A tryptophan in a loop, flanked by hydrophobic residues from nearby helices, is the landmark of this site on an M67 family peptidase from Thermoprotei. The binder is a nanobody. All structures and binding effects here are computational predictions, with no experimental measurement behind them.

Target: MGIRKCRKPLKVKKEILNAILCEAKRNSIEICGLLFGTISKESFNVLSYALIRNVENSPISFKMDPREMFSEIIKHRNKSMDIVGLFHSHMTSVAPSTKDLYYMRLWNVPWLIVDRRGNFSAYIIENDELCLVETIVVE

Starting nanobody: QVQLVETGGGLVQPGGSLRLSCTASGFIFSDFIMTWYRQAPGKQRELVAVISPDGSYSNYTDSVRGRFTISRDNTKNMVYLQMNSLKPEDTAVYYCNVLTLRSWGQGTQVTVSS

Numbering runs sequentially along each chain, without an antibody scheme. Every replacement is made in the nanobody, and the starting design is the current lead until a variant displaces it.

## Positions 98 and 99

Val98 to Thr with Leu99 to Gly gives a large predicted loss. In CDR3, Val98 only grazes the target's Trp107, while Leu99 rests against that ring and target Ile73. The variant has no reliable placement, plausibly because glycine leaves this hydrophobic patch uncovered.

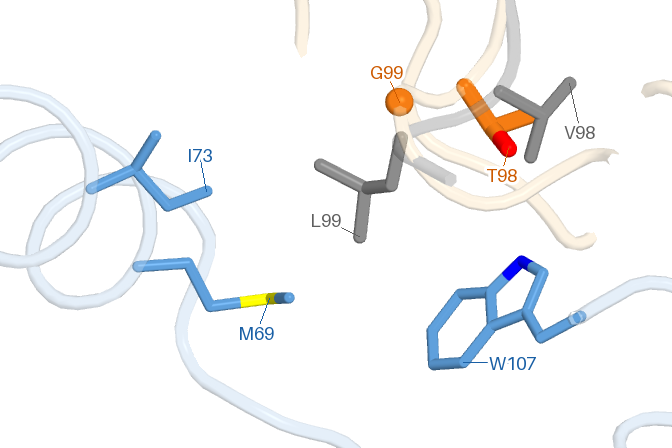
Leu99 to Gly and Val98 to Thr, overlaid on the earlier pose near target Ile73 and Trp107, with old side chains gray, new ones orange and target residues blue. Throughout, dashed lines are the polar contacts of just the one model drawn; a bond that most other predictions lack is treated as absent in the text.

## Positions 32, 57 and 100

Phe32 to Asn, Tyr57 to Ile and Thr100 to Gly together produce a large predicted loss. In the lead, Phe32 (CDR1) meets target Tyr102, Tyr103 and Leu106, Tyr57 (CDR2) meets target Pro66 and Arg67, and Thr100 (CDR3) meets target Ile83. All three side chains shrink, and no dependable pose emerges.

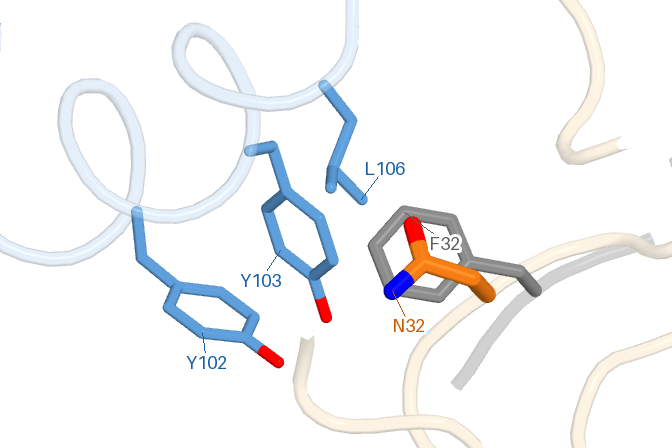
Phe32 to Asn beside target Tyr102, Tyr103 and Leu106.

## Positions 57 and 102

Tyr57 to His with Arg102 to Ile brings a predicted loss. The nanobody's Arg102, in CDR3, only brushes target Asn108. The smaller histidine ring may cover target Pro66 and Arg67 less well, but the pose is too uncertain to tell.

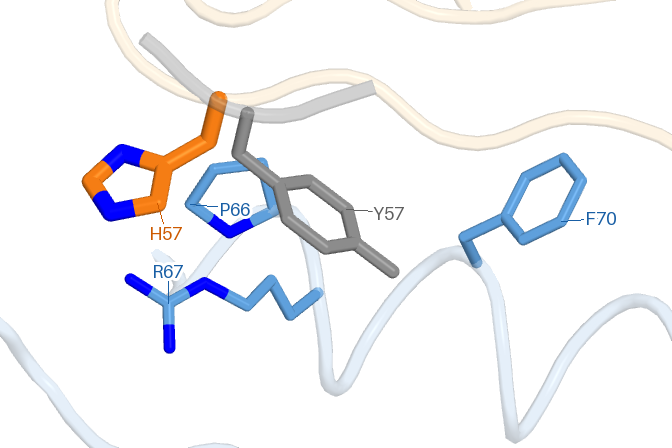
Tyr57 to His beside target Pro66, Arg67 and Phe70.

## Positions 32, 50 and 99

With Phe32 to Ile, Val50 to Arg and Leu99 to Phe, the result is a predicted loss. Val50, in CDR2, lies against target Phe70, so arginine brings charge to a nonpolar contact, while the other replacements reshape two more. The binding position is unresolved.

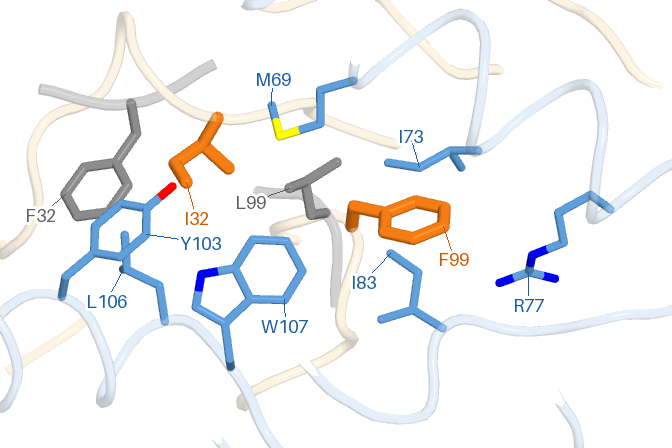
Leu99 to Phe and Phe32 to Ile near target Ile73, Leu106 and Trp107.

## Positions 32 and 99

Phe32 to Tyr and Leu99 to Val lead to a large predicted loss. Both look conservative, yet the complex cannot be modelled with confidence. Valine may fall short of target Ile73 and Trp107, or the added hydroxyl may fit poorly.

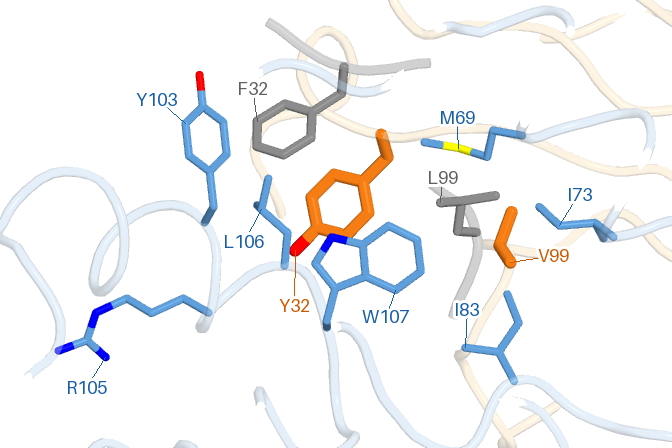
Leu99 to Val and Phe32 to Tyr near target Ile73, Tyr103, Leu106 and Trp107.

## Positions 32 and 101

Phe32 to Arg with Leu101 to Phe gives a large predicted gain and becomes the current lead. Arg32 gives up the target's two tyrosines but stays against Leu106 and hydrogen-bonds to its backbone. Arginine can supply both a nonpolar stem and a donor tip. In CDR3, Phe101 rests on target Asn108, which leucine only skimmed.

The pose shifts: the nanobody's Ile33 gains target Phe70 and Trp107, and its Asp31 gains target Leu106, while its Phe27 and Ile28 lose contacts. Neither replacement can be credited alone.

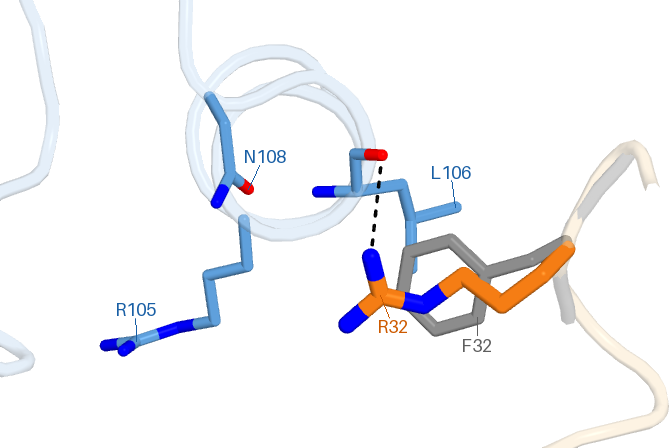
Phe32 to Arg beside target Arg105, Leu106 and Asn108, with the old binder overlaid on the new pose.

## Positions 33, 51 and 52

Ile33 to Arg, Ile51 to Thr and Ser52 to Asn yield a large predicted loss. The CDR2 contacts with target Phe70 persist. In CDR1, Arg33 keeps target Phe70 and Trp107 and adds Met69, but charge in this greasy spot may be costly. The nanobody's Thr100 also leaves target Val109.

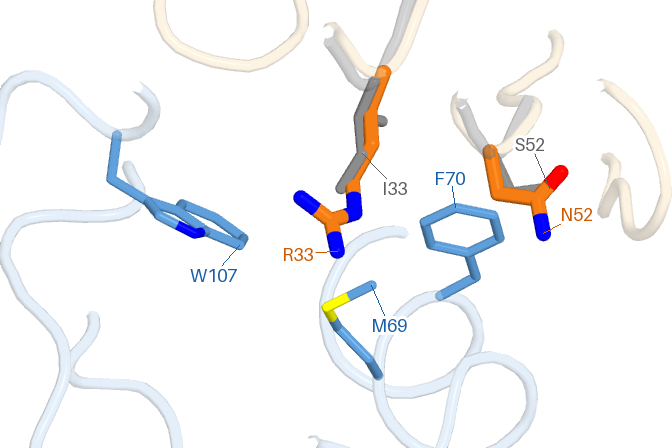
Ile33 to Arg and Ser52 to Asn near target Met69, Phe70 and Trp107.

## Positions 32, 57 and 59

Combining Arg32 to Leu, Tyr57 to Leu and Asn59 to Tyr causes a large predicted loss. Leu32 cannot make arginine's hydrogen bond, and Leu57 loses target Pro66. Tyr59, in CDR2, trades target Phe70 for a hydrogen bond to Asn78. In the shifted pose, the nanobody's Asp31 forms a salt bridge with target Lys63, but the new polar contacts apparently do not compensate.

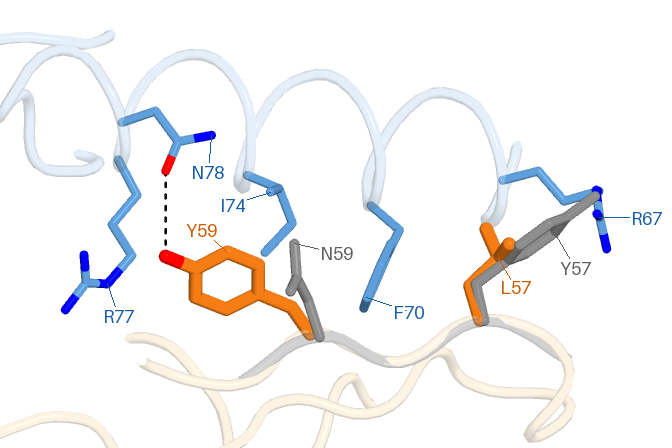
Asn59 to Tyr and Tyr57 to Leu near target Arg67, Phe70, Ile74 and Asn78, with the old binder overlaid on the new pose.

## Positions 32, 52 and 100

For Arg32 to Asn, Ser52 to Glu and Thr100 to Ser, the outcome is a large predicted loss. As the pose shifts, Asn32 makes only glancing contacts and Glu52 moves from target Phe70 to Pro66. Thr100 touches target Ile83, Trp107 and Val109 and bonds to the Trp107 backbone. Serine keeps only the contact with Trp107, suggesting that threonine's methyl group helps it fit.

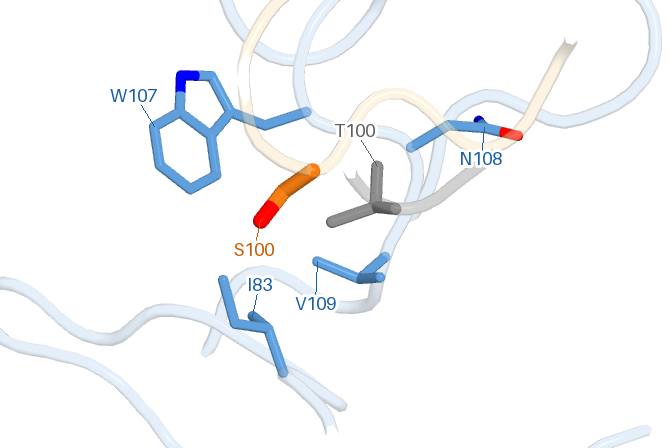
Thr100 to Ser beside target Ile83, Trp107, Asn108 and Val109.

## Positions 32, 51 and 100

Arg32 to Met, Ile51 to Leu and Thr100 to Leu register a large predicted loss. The nanobody shifts, Met32 moves from target Leu106 to Tyr103, and Leu51 finds no lasting partner. Leu100 retains target Ile83 and Trp107 but loses Val109. Both hydrogen bonds from positions 32 and 100 to the target backbone disappear, which may explain the decline.

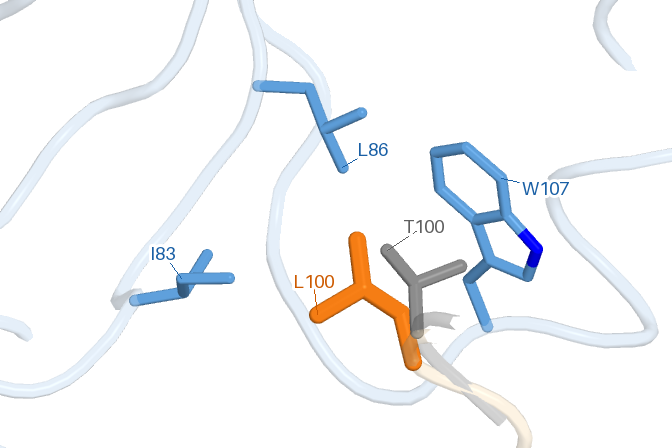
Thr100 to Leu near target Ile83, Leu86 and Trp107, with the old binder overlaid on the new pose.

## Positions 32, 33 and 99

Arg32 to Tyr, Ile33 to Met and Leu99 to Arg give a large predicted loss. The nanobody docks differently, with Tyr32 on target Trp107 and Met33 on target Phe70 and Ile73. Arg99 abandons leucine's hydrophobic partners, target Ile73, Ile83 and Trp107. It forms a salt bridge with target Asp82 but sits near the like-charged Arg77, probably a poor exchange.

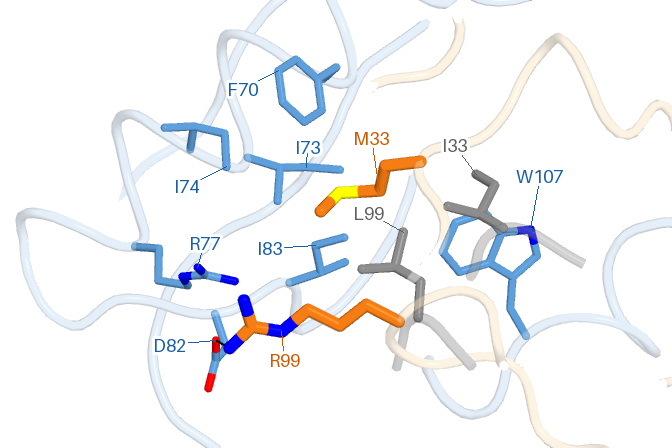
Leu99 to Arg and Ile33 to Met near target Phe70, Ile73, Arg77, Asp82 and Trp107.

## Positions 32 and 57

Pairing Arg32 to Phe with Tyr57 to Ile incurs a large predicted loss. Phenylalanine cannot donate arginine's hydrogen bond, and isoleucine lacks the ring that spans target Pro66, Arg67 and Phe70. No trustworthy pose results, and either replacement could be responsible.

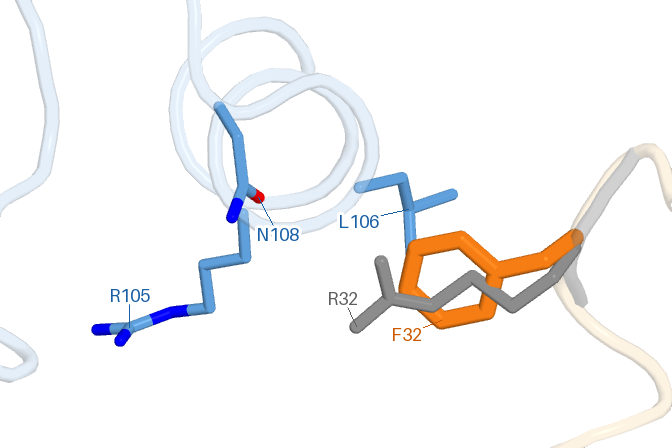
Arg32 to Phe, overlaid on the earlier pose beside target Arg105, Leu106 and Asn108.

## Positions 32 and 33

Arg32 to Ile and Ile33 to Tyr make for a large predicted loss. Ile32 still touches target Leu106, without the hydrogen bond. The pose shifts, and Tyr33 lies on target Pro66 and Met69 instead of Phe70 and Trp107, perhaps because its ring fits isoleucine's space poorly.

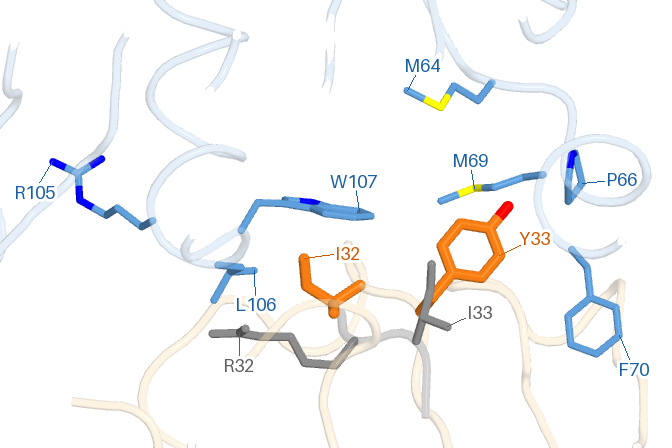
Ile33 to Tyr and Arg32 to Ile near target Pro66, Met69, Phe70, Leu106 and Trp107.

## Positions 51, 57 and 99

Ile51 to Val, Tyr57 to Arg and Leu99 to Phe result in a large predicted loss. Position 51 stays peripheral. Arg57 bonds to target Ser71 but loses Pro66 and Arg67, and Phe99 keeps target Ile73 and Ile83 but loses Trp107. The accompanying shift breaks the bond from Arg32 to the target backbone, showing how replacements can disturb other loops.

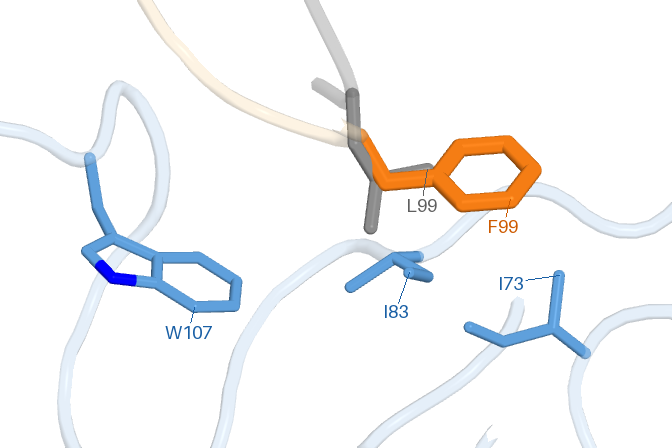
Leu99 to Phe beside target Ile73, Ile83 and Trp107.

## Positions 28, 31 and 56

Ile28 to Thr, Asp31 to Glu and Ser56 to Glu give a predicted gain, and this variant becomes the current lead. Positions 28 (CDR1) and 56 (CDR2) have no persistent target contact before or after. In CDR1, Glu31 keeps aspartate's hydrogen bond to target Tyr102 and its contact with Leu106. The nanobody's Thr100 now bonds to the target backbone at Asn108 instead of Trp107. These contacts do not explain the gain.

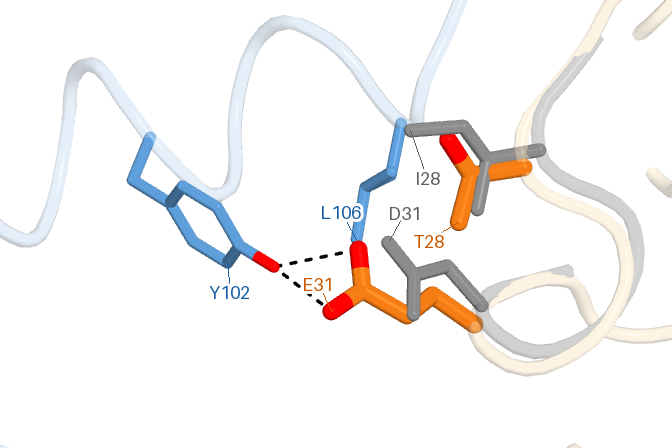
Asp31 to Glu and Ile28 to Thr near target Tyr102 and Leu106.

## Positions 33, 57 and 100

Ile33 to Leu, Tyr57 to Ile and Thr100 to Gly produce a large predicted loss. In the lead, Ile33 fits against target Met69, Phe70 and Trp107. Changing its branching while removing the Tyr57 ring and the Thr100 side chain disturbs three contact points, and the docking becomes uncertain.

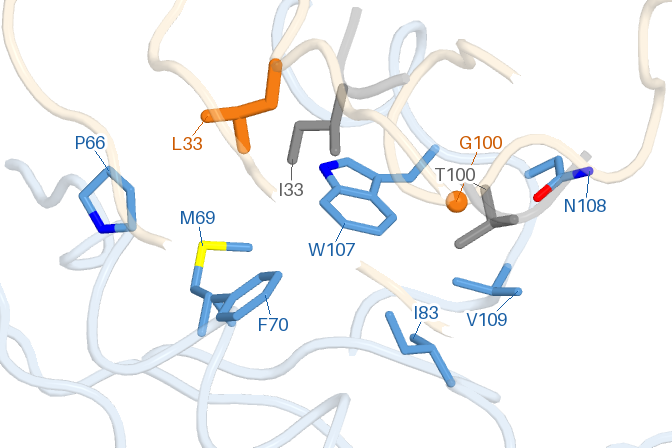
Thr100 to Gly and Ile33 to Leu near target Met69, Phe70, Ile83, Trp107 and Val109.

## What this target wants

The best design carries Ile28 to Thr, Asp31 to Glu, Phe32 to Arg, Ser56 to Glu and Leu101 to Phe. It shows a large predicted gain over the start, with a confidently modelled interface.

Final nanobody: QVQLVETGGGLVQPGGSLRLSCTASGFTFSERIMTWYRQAPGKQRELVAVISPDGEYSNYTDSVRGRFTISRDNTKNMVYLQMNSLKPEDTAVYYCNVLTFRSWGQGTQVTVSS

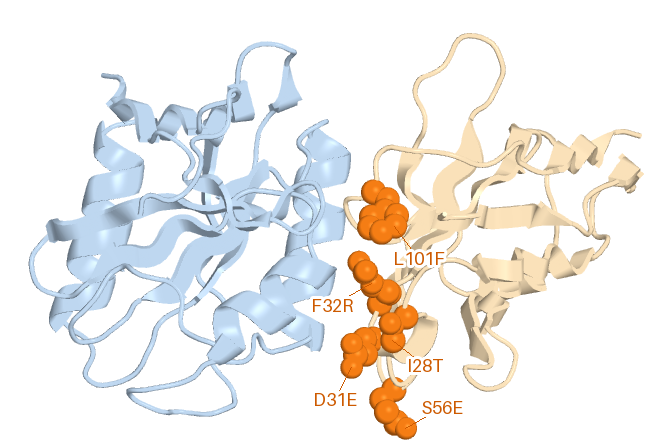
The final complex, with the target pale blue, the binder pale orange and side chains that differ from the start as orange spheres.

The predictions favor aliphatic side chains at the center: the nanobody's Ile33 and Leu99 cover target Met69, Phe70, Ile73, Ile83 and Trp107. Its aromatic Tyr57 spans target Pro66, Arg67 and Phe70, supported at Phe70 by the nanobody's smaller Val50, Ser52 and Asn59. Framework residues Arg45 and Leu47 hold the target helix around Ile74 and Arg77.

Along the target stretch from Tyr102 to Val109, they favor residues that combine close contact with hydrogen bonding: an acid at nanobody position 31, arginine at 32 and threonine at 100. The nanobody's Phe101 rests on target Asn108, and its Arg102 bonds to that residue's backbone.

Because replacements always come in groups, each preference is an inference. The predictions argue against charge or altered shape at nanobody positions 33 and 99, giving up Arg32 or Tyr57, resizing Thr100, and trading hydrophobic contact around the target's Trp107 for a salt bridge elsewhere.